Changing a nanobody's interface with a Sel1 repeat protein

An arginine, long and positively charged, stands on a glycine-rich loop of the target, a Sel1 repeat family protein from Jiella. The neighboring helices offer a mixture of hydrophobic and acidic side chains. The binder is a nanobody of 118 residues. All structures and binding effects here are computed estimates that still need testing at the bench.

Target sequence: MDIQGFLASVENGGAYVEADLLVDLGMRAALGRDGGVDLVSAHMYFNLADRKGAAGAAVYRQDVAQQMTRAEIVQALKAARHWLSLH

Starting nanobody: QVQLVETGGGLVQPGGSLKLSCAASGSTSGINIMGWYRQAPGKQRELVATMMSRIIMESEDSVKGRFTISRDNAKNTVYLQMNSLKPEDTAVYYCNALVRGSGYYQYWGQGTQVTVSS

Here is the predicted structure of the unmutated complex.
Amino acid sequence: MDIQGFLASVENGGAYVEADLLVDLGMRAALGRDGGVDLVSAHMYFNLADRKGAAGAAVYRQDVAQQMTRAEIVQALKAARHWLSLH
Amino acid sequence: QVQLVETGGGLVQPGGSLKLSCAASGSTSGINIMGWYRQAPGKQRELVATMMSRIIMESEDSVKGRFTISRDNAKNTVYLQMNSLKPEDTAVYYCNALVRGSGYYQYWGQGTQVTVSS
Repeated sequence: MDIQGFLASVENGGAYVEADLLVDLGMRAALGRDGGVDLVSAHMYFNLADRKGAAGAAVYRQDVAQQMTRAEIVQALKAARHWLSLH
Repeated sequence: QVQLVETGGGLVQPGGSLKLSCAASGSTSGINIMGWYRQAPGKQRELVATMMSRIIMESEDSVKGRFTISRDNAKNTVYLQMNSLKPEDTAVYYCNALVRGSGYYQYWGQGTQVTVSS
């Protein structure tokens, strides 16, 4: 494996780790493990994880959404768009 | 207000199994999250497992692969299936619920004793 192949492998591995991290952040936010339940952040994290191909993230997003008001869902969708504009 | 009642504790030999149940009553329509904690003598209360409808978080170290949380949303009941019990699992097991109102309100059951001994 040459240097170009190695760099591509690292980037793909890094992208996969990011999706798993987003799922973990979403689960912690949804279950209140980081200082209280935060459904808006949980929804945003699962949305972003789903976009990165994390298996099950869409199901978790829907699970959280069932607990949210329409205004909260709109807020979470805006937060996800904002995050994507910065990254 | 929410009342939580745990059942299913008791004395069991090492390697045995128990199934704990926690039934919620009262103003249950807002129950968001249910879970199990335990407290052994002289130790701090620790998370065993907690869940929303499909999102589950379990303690990974001492109970991984041995304990399974589940719930029956229609009955507002959460379960903890405990297999391959060890003496170090001896503790009071507490049910916990987070209920959504103007904020999140936490409720605890009275606890059920689990004793694993020969």

Numbering is sequential along each chain rather than by an antibody scheme. Each step changes the binder and is compared with the baseline, the best design so far.

Step 1. The I33→V and L98→F changes together are predicted to help binding. In CDR1, V33 keeps the contact with the target's L31. In CDR3, L98 only grazes the target's V37, whereas F98 lies against G32, G36 and V37. Glycines leave backbone exposed, which plausibly suits a flat ring. Binder S53 also gains a hydrogen bond to target D63, while M52 and I55 give up some contacts. Neither change can be credited alone, and both enter the baseline.

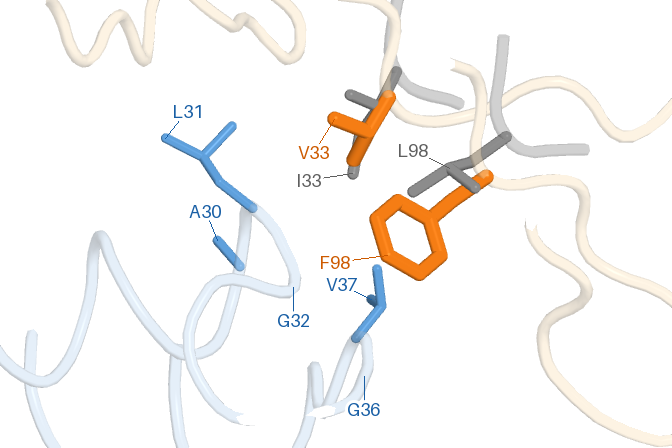
L98→F and I33→V near target L31, G32, G36 and V37, with old side chains gray, new ones orange and target residues blue. Only one of the repeated predictions is pictured each time, with dashes for its possible hydrogen bonds; the text goes by what most predictions agree on, which may be fewer bonds.

Step 2. As modelled, N32→L with F98→L is a loss for binding. In CDR1, position 32 trades a hydrogen bond to the target's Q67 for packing against it. L98 gives up the ring's fit on the target loop and only brushes L31 and V37. That lost cover is a plausible cause, though the pair does not isolate it. The baseline stands.

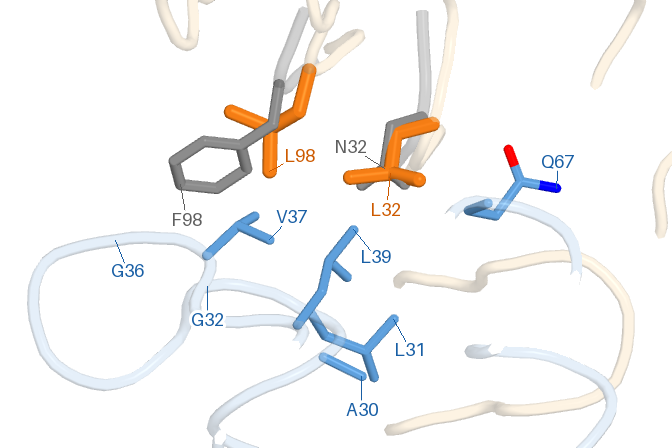
F98→L and N32→L near target G32, G36, V37 and Q67.

Step 3. With V33→I and R54→Y introduced, predicted affinity holds steady. I33 reaches the target's V37 as well as L31. In CDR2, R54 packs on target V59 and bonds to D63 through both backbone and charge, while Y54 makes no lasting contact. Either those interactions matter little or the two changes offset each other. Neither is kept.

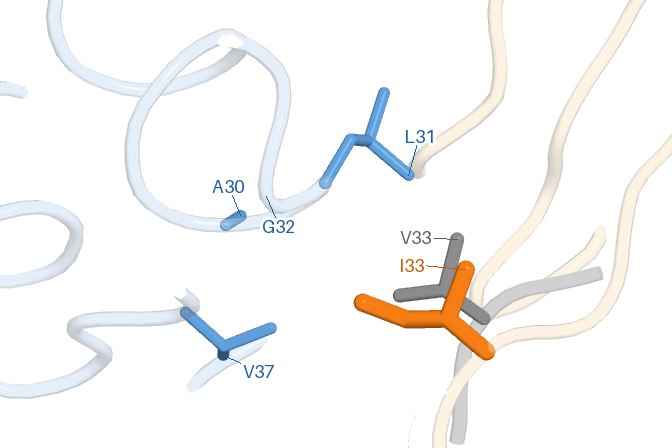
V33→I near target L31 and V37.

Step 4. The computed outcome of I55→S is improved engagement of the target. This CDR2 isoleucine packs against the target's M27, L31, F46 and Y60. Serine keeps only Y60 and adds a hydrogen bond to D63. A hydroxyl suits a neighboring carboxylate, but these contacts alone do not establish why giving up so much packing pays. S55 joins the baseline.

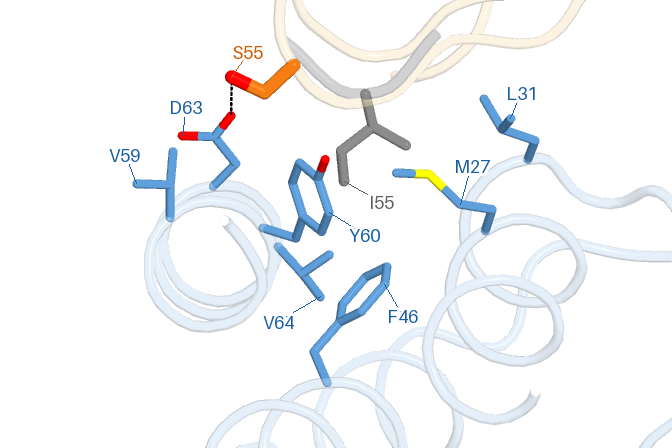
I55→S among target M27, L31, F46, Y60 and D63.

Step 5. On this prediction, N32→L makes binding stronger. In the present baseline, N32 only skims the target's V37, L39 and Q67. Leucine settles against Q67, probably using the nonpolar stretch of that side chain, although binder I56 loses contact with target D63. L32 is carried forward. Its success points to F98→L as the liability in step 2, though position 55 has changed since then.

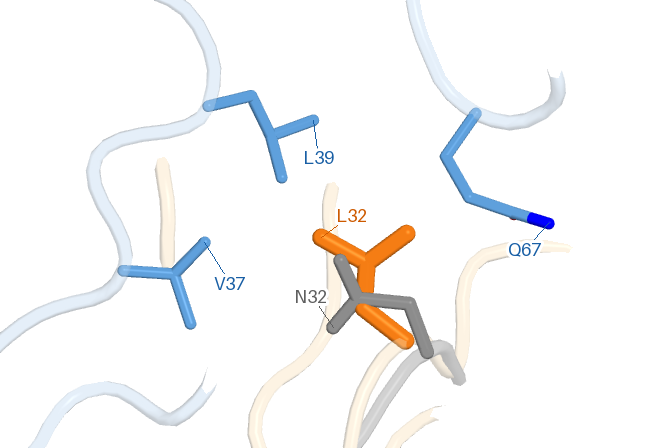
N32→L near target V37, L39 and Q67.

Step 6. The E58→W change is predicted to be neutral for binding. E58, in CDR2, forms a salt bridge with R33, the arginine on the target's loop, and tryptophan packs against it instead. Aromatic rings pair well with arginine, so one interaction may replace the other. E58 stays.

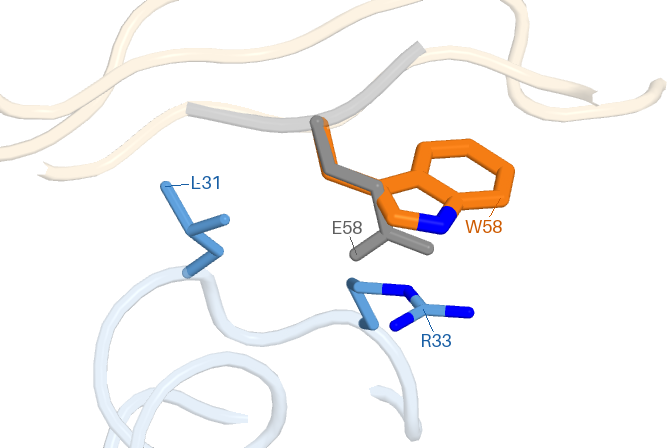
E58→W beside target L31 and R33.

Step 7. By the model's estimate, E58→I leaves binding much as it is. Isoleucine also gives up the salt bridge, packing on the target's L31 and R33. With neither charge nor a ring, it suggests that simple packing suffices here. The baseline is unchanged.

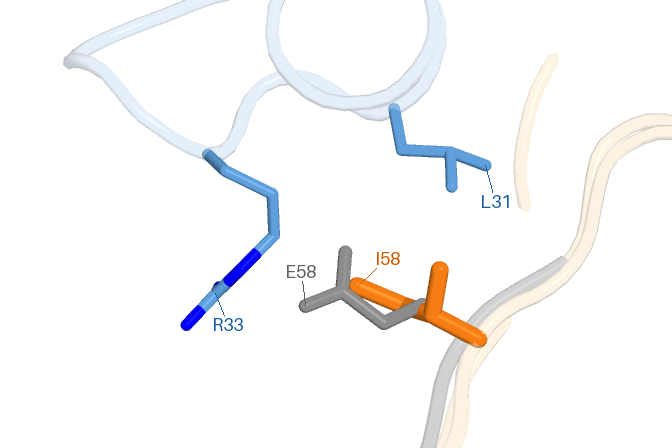
E58→I beside target L31 and R33.

Step 8. With S53→G introduced, predicted affinity falls. This CDR2 serine hydrogen-bonds to the target's D63, which glycine hardly reaches. New backbone bonds to D63 from binder R54 and S55 do not make up the difference. The lost hydroxyl, or glycine's added flexibility, may be responsible. S53 is retained.

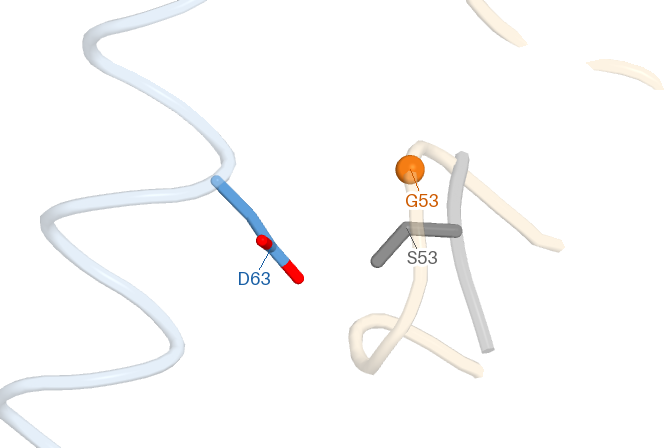
S53→G beside target D63.

Step 9. The modelled outcome of S55→T is no real change in engagement. Threonine preserves the hydrogen bond to the target's D63 and the contact with Y60, and it also reaches V59. Its extra methyl group apparently fits without adding much, so serine remains.

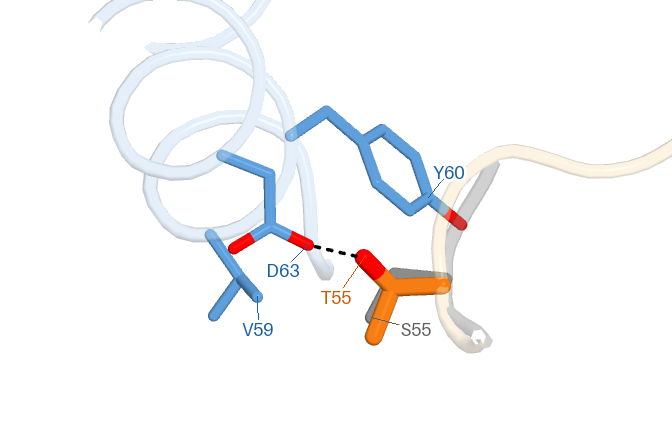
S55→T near target V59, Y60 and D63.

Step 10. On this prediction, T50→M with R100→G makes binding far weaker. In the baseline, T50 of CDR2 rests on the target's L31. R100 of CDR3 hydrogen-bonds to the backbone of target Q67 and forms a salt bridge with E72. Glycine can make neither side-chain interaction, and methionine may crowd L31. The variant has no reliable docked position, so the cause is unresolved. Both changes are dropped.

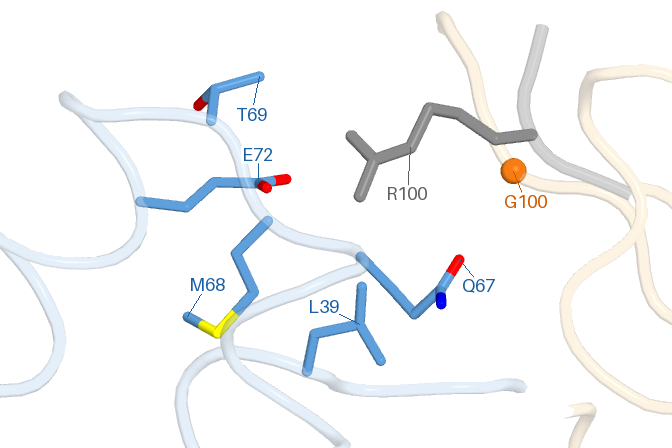
R100→G laid onto the baseline's pose, near target Q67, M68, T69 and E72.

Step 11. The M52→Y change is predicted to hurt binding badly. M52, in CDR2, packs on the target's A30. With tyrosine, the binder docks differently and the ring meets target D24, M27 and R28. A likely inference is that the original space accepts a flexible chain but not a broad ring. M52 stays.

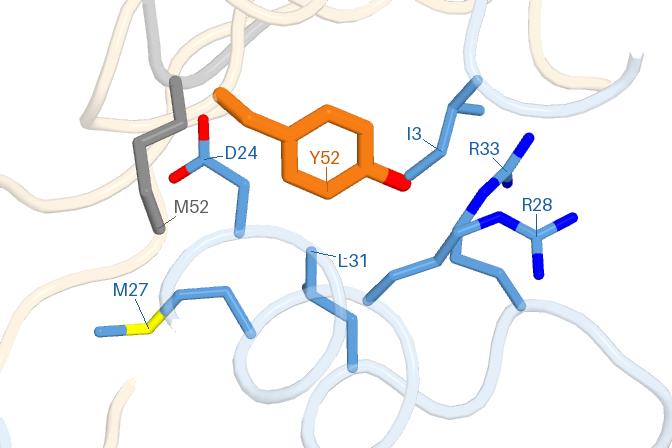
M52→Y near target D24, M27 and R28, with the old binder laid onto the new pose.

Step 12. As computed, S53→H with E58→L is a large loss for binding. H53 packs against the target's D63 but hydrogen-bonds to Q66 instead. L58 exchanges the salt bridge to target R33 for contacts with M27 and L31, and binder F98 slips off target G36. Since position 58 tolerates other hydrophobic residues, histidine is the likelier culprit, though it is not tested alone. Neither is kept.

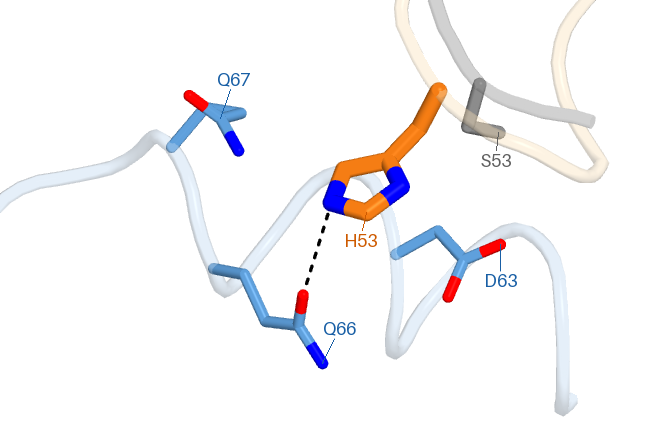
S53→H near target D63, Q66 and Q67.

Step 13. With R100→L and Q106→Y introduced, predicted affinity falls sharply. Leucine cannot reproduce arginine's bonds to the target's Q67 and E72, while Q106, in CDR3, has no persistent target contact to lose. Again the model cannot place the binder with confidence. Loss of R100 is common to this step and step 10, which implicates it without isolating it. The baseline holds.

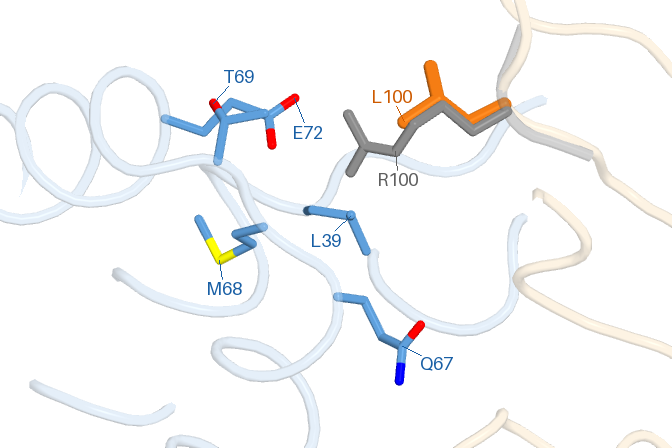
R100→L laid onto the baseline's pose, near target Q67, M68, T69 and E72.

Step 14. The predicted outcome of L32→W with S55→L is a heavy loss of engagement. W32 touches the target's L39 as well as Q67. L55 presses on target D63 without a hydrogen bond and leaves Y60, while binder M52 parts from target A30. Added bulk may unseat the loops, but neither change can be singled out. Both are discarded.

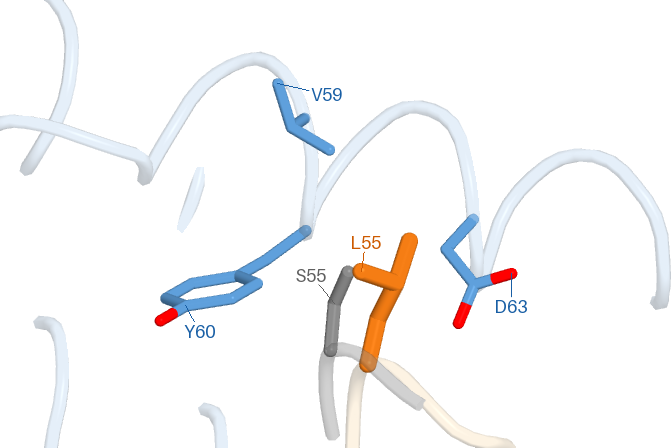
S55→L near target V59, Y60 and D63.

Step 15. On this prediction, F98→Y makes binding no different. Tyrosine covers the target's G32, G36 and V37 as phenylalanine does, and adds a hydrogen bond to the G32 backbone. The shared ring seems to be what counts, so F98 remains.

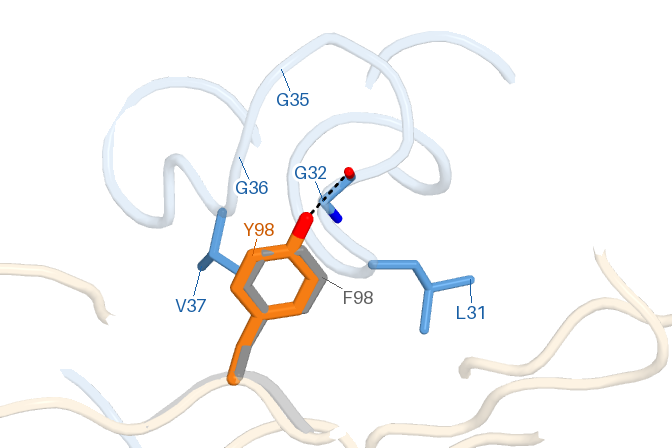
F98→Y against target G32, G36 and V37.

Step 16. The S55→F change is predicted to be neutral for binding. Phenylalanine loses the hydrogen bond to the target's D63 but packs on V59 and Y60, and binder I56 regains contact with D63. Position 55 thus needs neither small size nor a hydroxyl, and contacts do not fully explain why isoleucine fares worse than serine. S55 stays.

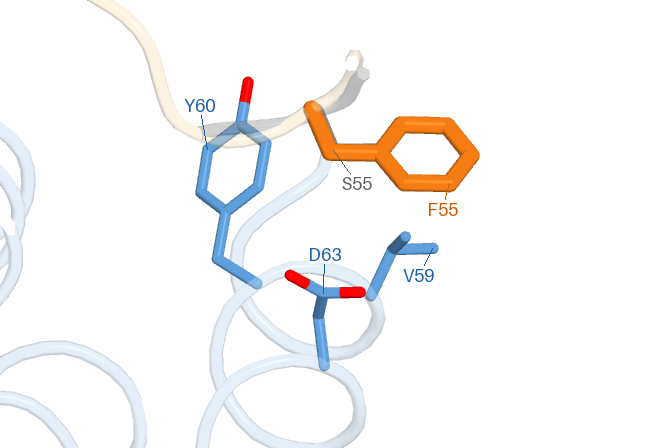
S55→F near target V59, Y60 and D63.

Step 17. As modelled, I56→M is a loss for binding. In CDR2, I56 sits on the target's M27, L31 and Y60. Methionine keeps Y60 but shifts toward F46, D63 and V64, and binder S55 loses its own contact with Y60. The compact, branched side chain appears to fit this hydrophobic patch better. I56 is retained.

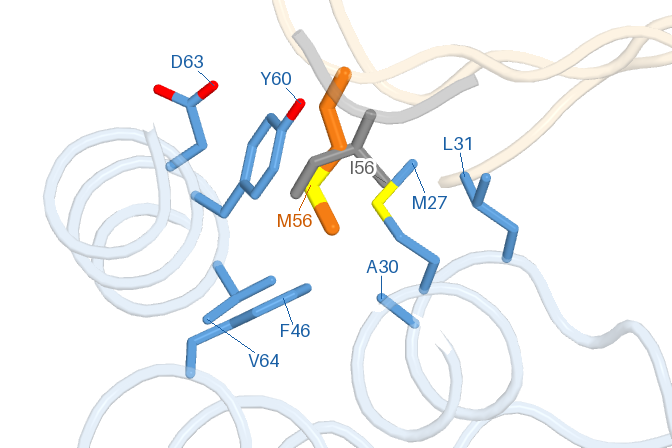
I56→M among target M27, L31, F46, Y60, D63 and V64.

Step 18. With M57→N and Y104→L introduced, predicted affinity barely moves. Position 57, in CDR2, is at the fringe of the interface with either residue. In CDR3, Y104 packs on the target's V37 and L39, while leucine covers G36 and V37, and binder L32 picks up V37 too. One arrangement of hydrophobic contacts seems to substitute for another. Neither change is kept.

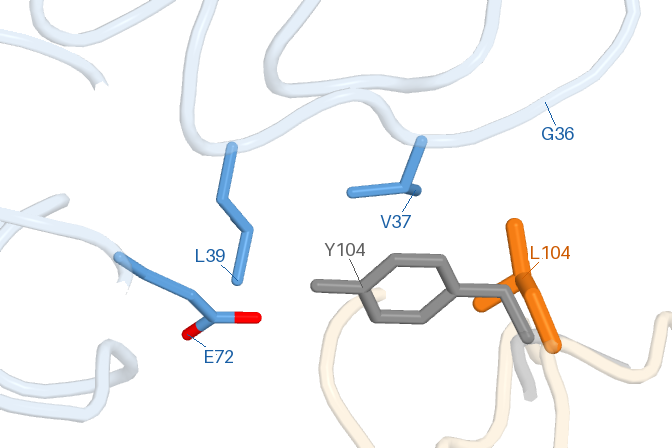
Y104→L near target G36, V37 and L39.

The best design overall is the baseline from step 5, carrying N32→L, I33→V, I55→S and L98→F. Its interface is modelled with confidence, and it is predicted to bind far better than the starting nanobody.

Final nanobody: QVQLVETGGGLVQPGGSLKLSCAASGSTSGILVMGWYRQAPGKQRELVATMMSRSIMESEDSVKGRFTISRDNAKNTVYLQMNSLKPEDTAVYYCNAFVRGSGYYQYWGQGTQVTVSS

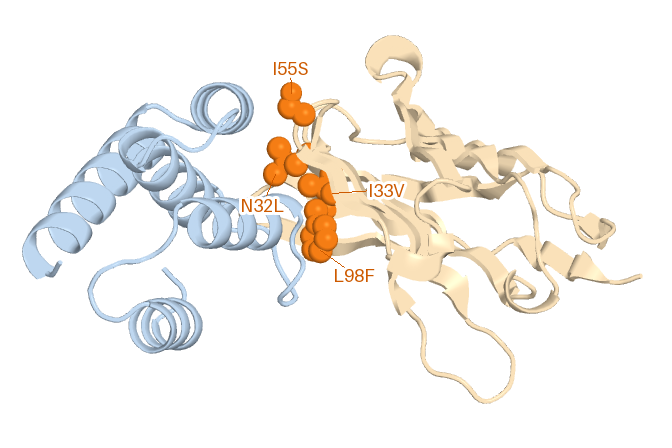
The whole final complex, with the target pale blue, the binder pale orange and side chains that differ from the start as orange spheres.

For this target, the predictions favor an aromatic ring at binder position 98 over the G32, G36 and V37 loop, and leucine at 32 against target Q67. In CDR2, they favor methionine at 52 on target A30, serine at 53 bonded to D63, and isoleucine at 56 on M27, L31 and Y60. Arginine at 100, facing target Q67 and E72, looks worth preserving, although that evidence comes only from paired changes.

Other positions allow more choice. Serine, threonine and phenylalanine serve about equally at 55, and 58 can meet target R33 through either charge or packing. The predictions argue against tyrosine at 52, glycine at 53, isoleucine at 55 and methionine at 56. Less conclusively, they warn against histidine at 53, leucine at 98, and combining tryptophan at 32 with leucine at 55.